# Side-chain substitutions in a minibinder against an Immunity protein 30 domain

Target, an Immunity protein 30 domain-containing protein from Morganellaceae: MNLIEDLEKSSSMDSPESIRIFSNTLQKMAESKDKKYLPIILNYLDDESEYTDMMKEIMGMAESFEAIDYVSTIIGFNEVLQKKALDWLDIIHYRITNSEKHIDIYKNILTNSPNKEEVKEYLYRFLDNNPEKQKAISFILSC

Starting binder, 80 residues: NEEEEEELEELEEELEAAVEEAKSLKKEIKNGKDTEEARKEFYEAIEELIDIAYEVEDVAGNPSYAAEYFAIFAELLEDL

In silico complex, binder last:
């Protein structure tokens, strides 16, 4: 058994059975609480996918992990997601910035992140498109 | 400290070996050796790579250290 392989084999979502297997495998990964599955799960976010309900399920499953693990992974996976799932990355950040807990965690992790400058550039663009998030983003970017 | 430095060096060597193993297995699969056994080995190597990256993060005391390797594993999973 290898959950990563099971997820990949069903990722085409070209049949009701593959969709069911993909969803069940996501559930197993989330129920494990093993943070190694977070980057695996997020890797399947895709702006070009027509399977919007599954994209929402991926996001929800990632959010079910511990907040520190989730936010750390979003920060670390920022460059990958910008390239293939920027719209979903924007939604993720909108939801993160609705939570003072996640905002605090984001700031603390970002401070020492090796990709800090790349993430800051993303956050400025996110803010340009979501000016109502000024308070949250300013707090994250404060030193 | 000297003990943490030695542990980190050993883990980084393991990480480099895991990356090379995953690359080698992917290459074999794409060159026509696409068997259930080969795919199982590849995905096990991906799991090991991620596990070691998080161990490096734990020893280094930097919660985002594993992030440097996420792009590598994402690339490895692509087009298999």
């Amino acid at each position: 058994m290898n959950l990563i392989e099971d997820l990949e084999k069903s990722s085409s979502m070209d049949s009701p059975e593959s969709i069911r297997i993909f969803s069940n495998t996501l559930q197993k990964m989330a129920e494990s609480k093993d943070k190694k599955y977070l980057p695996i799960i997020l890797n399947y976010l895709d702006d070009e996918s027509e399977y919007t309900d599954m994209m929402k399920e991926i996001m929800g499953m990632a959010e079910s992990f511990e907040a520190i693990d989730y936010v750390s992974t979003i920060i670390g996976f920022n460059e990958v997601l910008q390239k293939k799932a920027l719209d979903w990355l924007d939604i993720i950040h909108y939801r993160i910035t609705n939570s003072e807990k996640h905002i605090d965690i984001y700031k603390n992790i970002l401070t020492n992140s090796p990709n800090k400058e790349e993430v800051k550039e993303y956050l400025y663009r996110f803010l340009d498109n979501n000016p109502e998030k000024q308070k949250a983003i300013s707090f994250i970017l404060s030193c | 400290n000297e003990e943490e430095e030695e542990e980190l060096e050993e883990l980084e060597e393991e990480l480099e070996a895991a990356v090379e193993e995953a690359k080698s297995l992917k290459k074999e699969i794409k060159n026509g050796k696409d068997t259930e056994e080969a795919r199982k080995e590849f995905y096990e190597a991906i799991e090991e790579l991620i596990d070691i990256a998080y161990e490096v993060e734990d020893v280094a005391g930097n919660p985002s250290y594993a992030a440097e390797y996420f792009a590598i594993f994402a690339e490895l999973l692509e087009d298999l």

The site was mostly helical. The binder's second helix ran from target Asn2, Ile4 and Glu8 to Lys35, Lys36 and Ile40. A binder loop reached target Asn112, and the third helix covered target Pro39, Gly76, Phe77 and Val80.

Nothing was measured in the lab: all structures and outcomes were computed. Each variant was compared with the reference, the best design up to that point. Substitutions always refer to the binder.

## 1. Tyr43→Phe

Tyr43→Phe appeared to leave predicted affinity higher. Both rings, in the second helix, lay against target Ile4, Glu5 and Glu8, and binder Ile46 now reached Ile4 too. This patch may suit a ring with no hydroxyl to accommodate. Phe43 was carried forward.

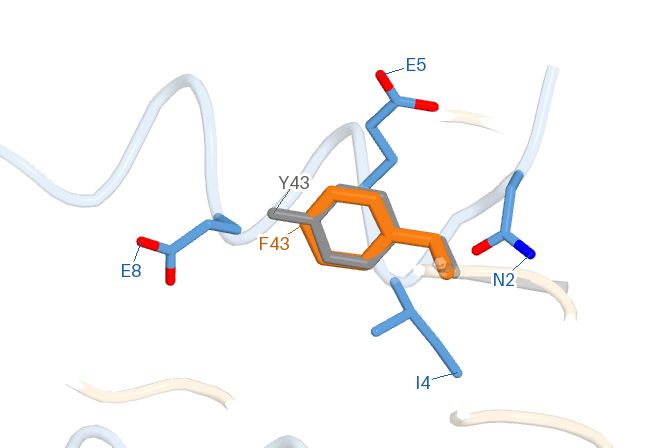
Tyr43→Phe near target Ile4, Glu5 and Glu8, with the old side chain gray, the new one orange and target residues blue. Dashes in these pictures mark polar contacts in a single prediction; the discussion ignores those that don't recur across predictions.

## 2. Leu80→Ala

With Leu80→Ala, the target was expected to be held more weakly. Either side chain at the binder's C-terminus only grazed target Glu8, so the contacts did not explain the loss. Leu80 stayed.

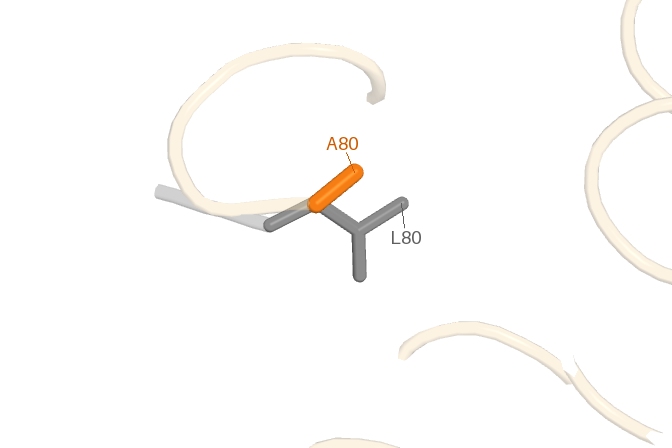
Leu80→Ala, with no target residue close enough to draw.

## 3. Phe70→Tyr

The Phe70→Tyr change seemed to hurt predicted binding. This third-helix ring still met target Thr73, Gly76 and Phe77 but lost Pro39, and binder Asn62 stopped nestling against target Asn112. A hydroxyl probably fitted poorly on this largely nonpolar surface, and Phe70 remained.

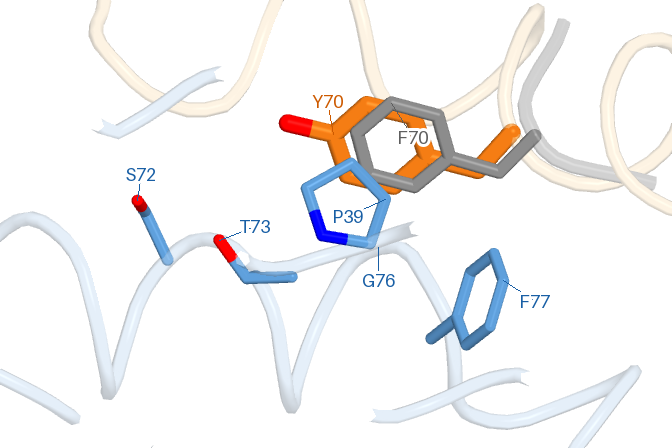
Phe70→Tyr among target Pro39, Thr73, Gly76 and Phe77.

## 4. Ile50→Gln and Tyr54→Asp

Versus the reference, Ile50→Gln with Tyr54→Asp was predicted to bind far worse. In the second helix, Gln50 kept target Lys36 but lost Ile40. Asp54 gave up the tyrosine's contact with target Lys36 and hydrogen bond to the Lys35 backbone, and placed a negative charge near target Asp34. Lost nonpolar contact and repulsion could both have contributed. Neither substitution was kept.

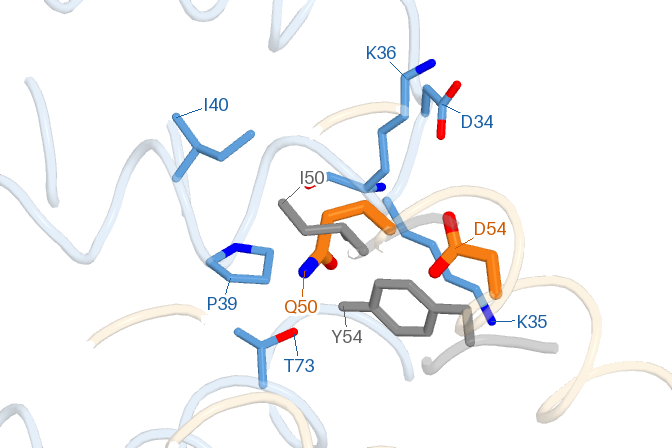
Ile50→Gln and Tyr54→Asp near target Asp34, Lys35, Lys36 and Ile40.

## 5. Pro63→Trp

Pro63→Trp appeared to lower computed affinity and was dropped. The proline, in the binder's loop, rested on target Ile109; tryptophan kept that contact and added Ser72. The extra contact may not have compensated for losing proline's restraint on the backbone.

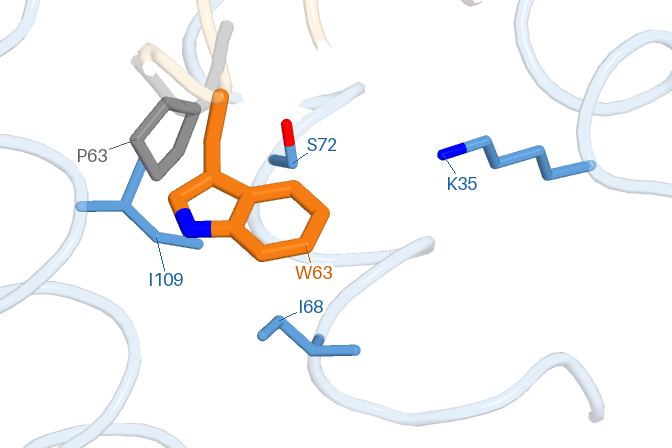
Pro63→Trp beside target Ser72 and Ile109.

## 6. Pro63→Leu

With Pro63→Leu, the modelled hold on the target was weaker. Leucine traded target Ile109 for Ser72, and binder Tyr54 lost its hydrogen bond to target Lys35. Two different replacements now suggested that proline helped shape the loop, and it stayed.

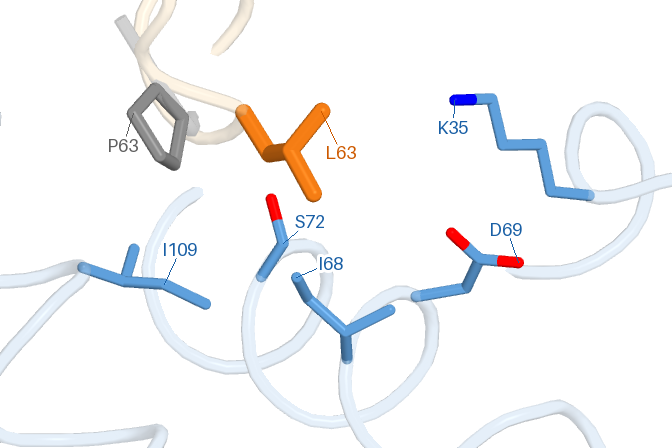
Pro63→Leu near target Ser72 and Ile109.

## 7. Glu47→Ala

The Glu47→Ala change seemed to reduce predicted binding. From the second helix, glutamate had hydrogen-bonded to target Asn2, leaned on Ile4 and formed a salt bridge with Lys36. Alanine merely touched Lys36 and was probably too short to span the patch. Glu47 was retained.

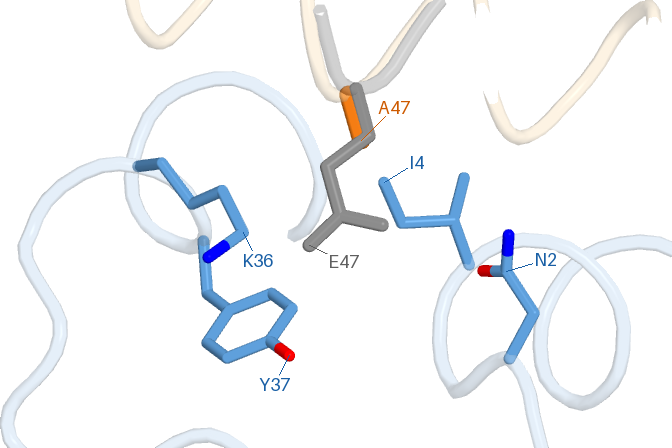
Glu47→Ala near target Asn2, Ile4 and Lys36.

## 8. Tyr54→Leu

Tyr54→Leu was predicted to bind about as well as the reference, which kept Tyr54. Leucine still lay along target Lys35 and Lys36, without the hydrogen bond to the Lys35 backbone. Covering the lysines' hydrocarbon stems apparently mattered more than that bond.

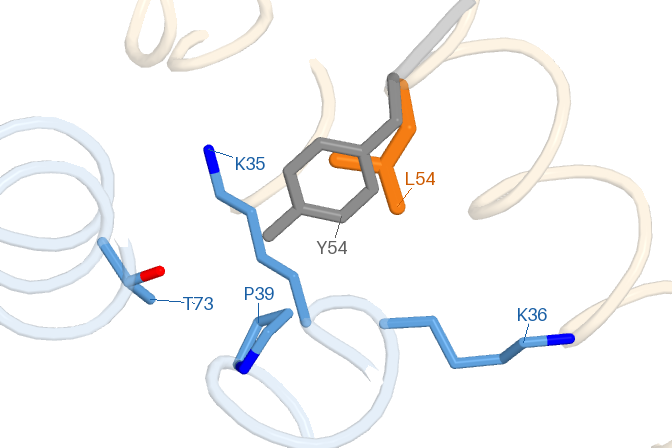
Tyr54→Leu against target Lys35 and Lys36.

## 9. Ser64→Val and Ala67→Phe

Together, Ser64→Val and Ala67→Phe left predicted affinity much higher. In the loop, serine had only skimmed the target, whereas valine settled against its Ser72, Ile75, Gly76, Ile109 and Ser113. In the third helix, alanine had met only target Gly76; phenylalanine also reached Pro114 and Asn115. The larger nonpolar groups probably filled spare space, though their shares could not be separated. Both entered the reference.

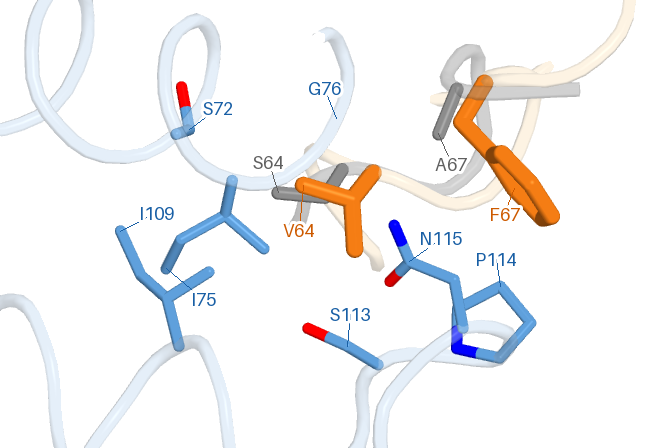
Ser64→Val and Ala67→Phe near target Ile75, Gly76, Ile109, Pro114 and Asn115.

## 10. Asn62→Arg and Leu77→Ile

With Asn62→Arg and Leu77→Ile, the target was expected to be held less tightly. The loop asparagine had hydrogen-bonded to the backbone of target Asn112, while arginine found no stable partner. Ile77, in the third helix, brushed target Glu8, Asn43 and Tyr44 just as leucine had. The lost bond was a plausible cause, but neither substitution was tested alone. Both were discarded.

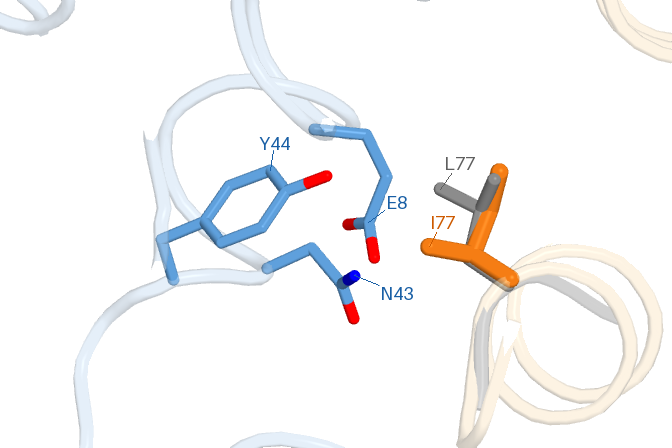
Leu77→Ile near target Glu8, Asn43 and Tyr44.

## 11. Phe43→Val

The Phe43→Val change seemed to hurt predicted binding badly. Valine touched target Ile4 and Glu5 but lost Glu8 and the backbone hydrogen bond that Phe43 made to target Asn2. Binder Ile46 also left Ile4, and binder Asp51 lost its salt bridge to target Lys36. Valine was probably too small, and Phe43 stayed.

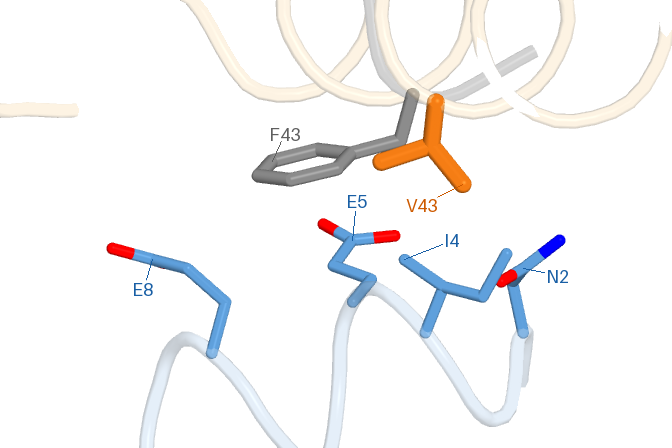
Phe43→Val near target Asn2, Ile4, Glu5 and Glu8.

## 12. Phe43→Arg

Against the reference, Phe43→Arg was predicted to bind far worse and was rejected. Its placement on the target was too uncertain for contacts to be read. A flexible, charged chain apparently could not replace the ring, even with target Glu5 and Glu8 nearby.

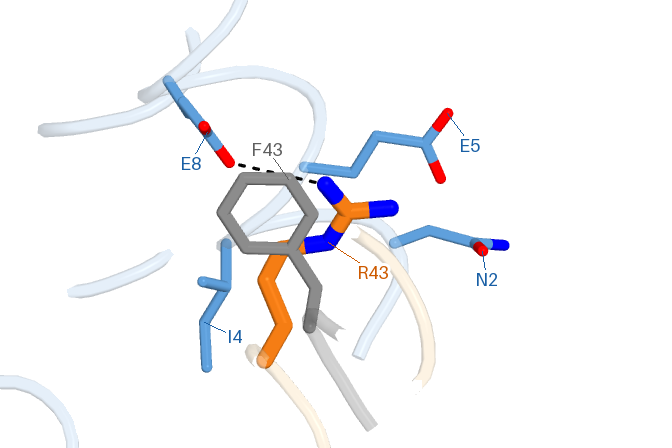
Phe43→Arg near target Ile4, Glu5 and Glu8.

## 13. Ile50→Leu

Ile50→Leu appeared to raise computed affinity. Leucine let go of target Lys36 but stayed on Ile40, and binder Phe73 gained contact with target Asn43. Branching farther from the backbone may have fitted this spot better, and leucine also favors helices. Leu50 was carried forward.

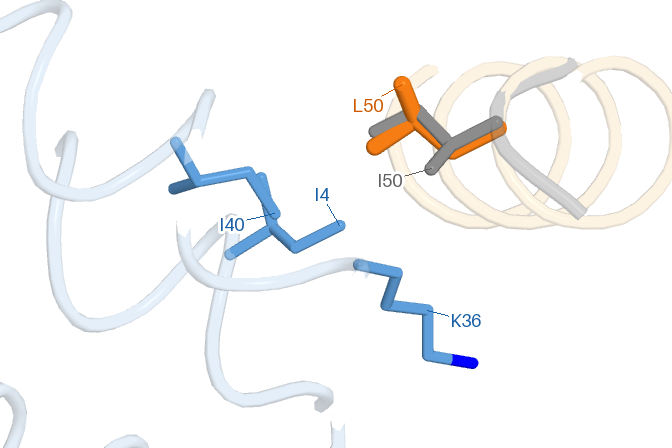
Ile50→Leu near target Lys36 and Ile40.

## 14. Glu47→Ile

With Glu47→Ile, the target was expected to be held about equally tightly, so Glu47 stayed. Isoleucine lost the salt bridge to target Lys36 but, unlike alanine, touched both Ile4 and Lys36. Reach may therefore have mattered more than charge, although a new salt bridge from binder Glu57 to target Lys35 could have compensated.

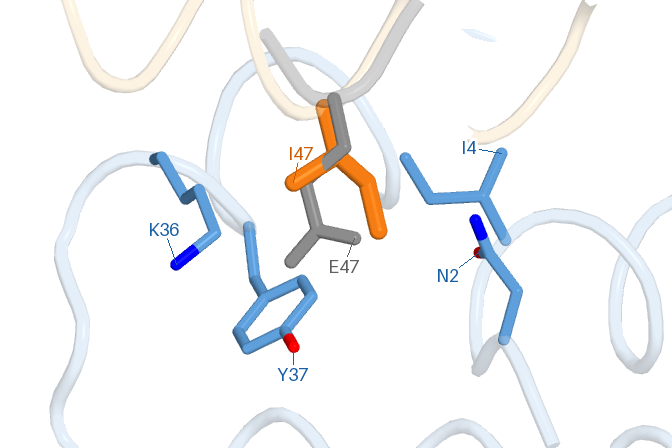
Glu47→Ile near target Ile4 and Lys36.

## 15. Phe67→Ile

The Phe67→Ile change seemed to weaken predicted binding sharply. Isoleucine met the same target residues, Gly76, Pro114 and Asn115, but binder Pro63 lost target Ser72 and binder Val64 lost target Pro114. The flat ring may have covered this surface better and helped seat the loop. Phe67 was retained.

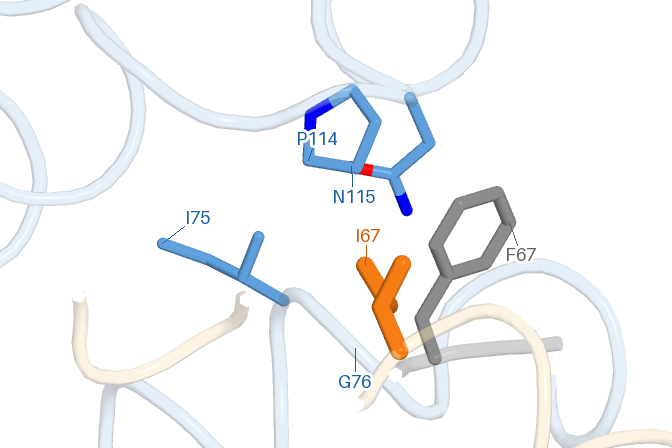
Phe67→Ile against target Gly76, Pro114 and Asn115.

## 16. Glu44→Asp

Glu44→Asp was predicted to bind much like the reference and was not adopted. In the second helix, aspartate hydrogen-bonded to target Asn2, which glutamate had scarcely reached. Such a peripheral bond may have added little over hydrogen bonding to water.

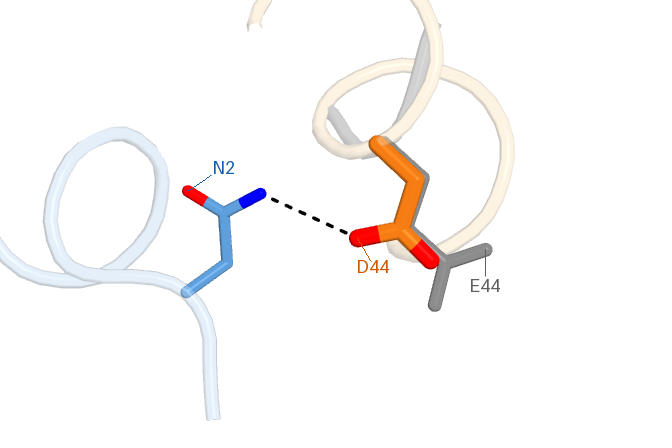
Glu44→Asp beside target Asn2.

## 17. Phe43→Tyr

Phe43→Tyr appeared to leave predicted affinity lower. The ring still covered target Ile4, Glu5 and Glu8, but the backbone hydrogen bond to target Asn2 disappeared. As the first variant had suggested, this position preferred no hydroxyl, and Phe43 remained.

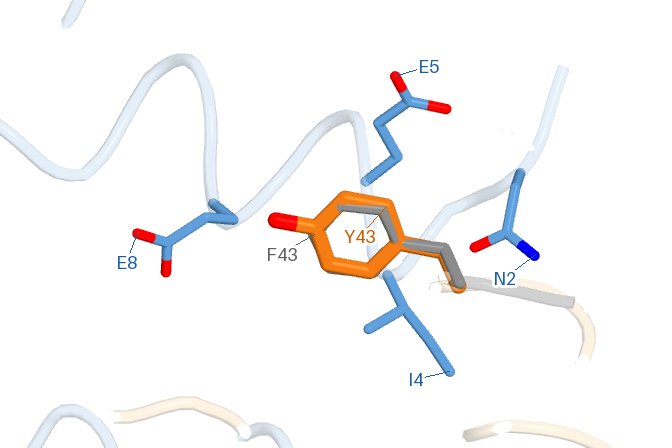
Phe43→Tyr near target Asn2, Ile4, Glu5 and Glu8.

## 18. Phe70→Leu

With Phe70→Leu, the modelled hold on the target was tighter. Both side chains touched target Pro39 and Phe77. Elsewhere, binder Asp51 gained contact with target Lys36 but neared the like-charged Asp34, and binder Tyr54 lost its hydrogen bond to target Lys35. These shifts gave no clear explanation, though a smaller nonpolar group may have fitted more easily. Leu70 was kept.

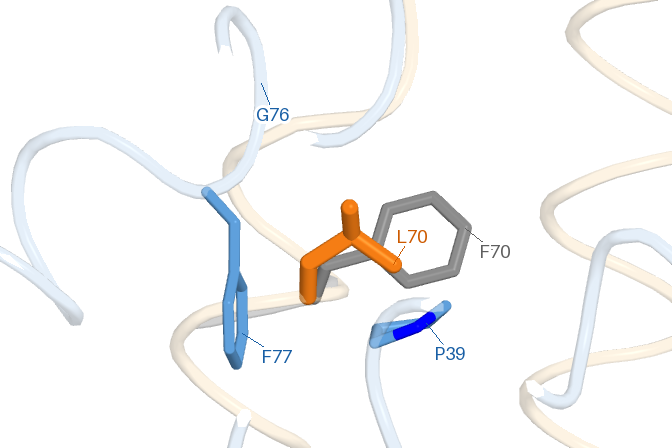
Phe70→Leu beside target Pro39, Gly76 and Phe77.

## What the predictions favored

The best design overall carried Phe43, Leu50, Val64, Phe67 and Leu70. Its interface was modelled with confidence, and it was predicted to bind far better than the starting binder.

Final sequence: NEEEEEELEELEEELEAAVEEAKSLKKEIKNGKDTEEARKEFFEAIEELLDIAYEVEDVAGNPVYAFEYLAIFAELLEDL

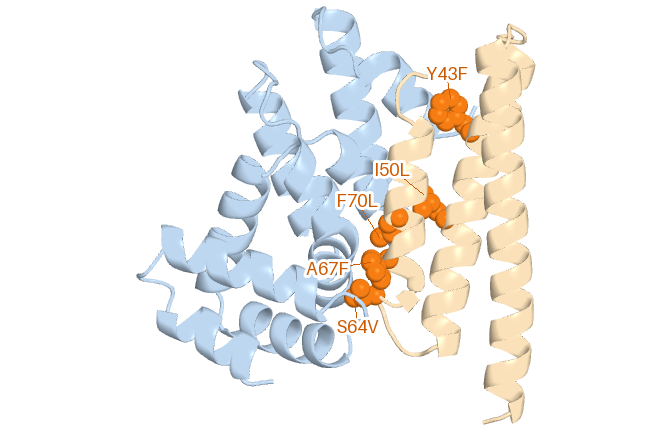
The final complex, with the target pale blue, the binder pale orange and side chains differing from the start as orange spheres.

The predictions favored well-fitted nonpolar side chains. Binder positions 43 and 67 were especially sensitive, each preferring phenylalanine, one over target Ile4, Glu5 and Glu8 and the other over Gly76, Pro114 and Asn115. Leucine suited position 50, on target Ile40, and position 70, on target Pro39 and Phe77. Binder Phe73 and Ala74, never varied, also met target Phe77.

In the binder's loop, proline was preferred at 63, while Asn62 and Val64 were supported only by paired substitutions. Positions 47 and 54 accepted either polar or nonpolar side chains long enough to lie along the target's lysines.

The predictions argued against tyrosine at binder positions 43 and 70, valine or arginine at 43, isoleucine at 67, alanine at 47 or 80, and Gln50 combined with Asp54 beside the target's acidic Asp34.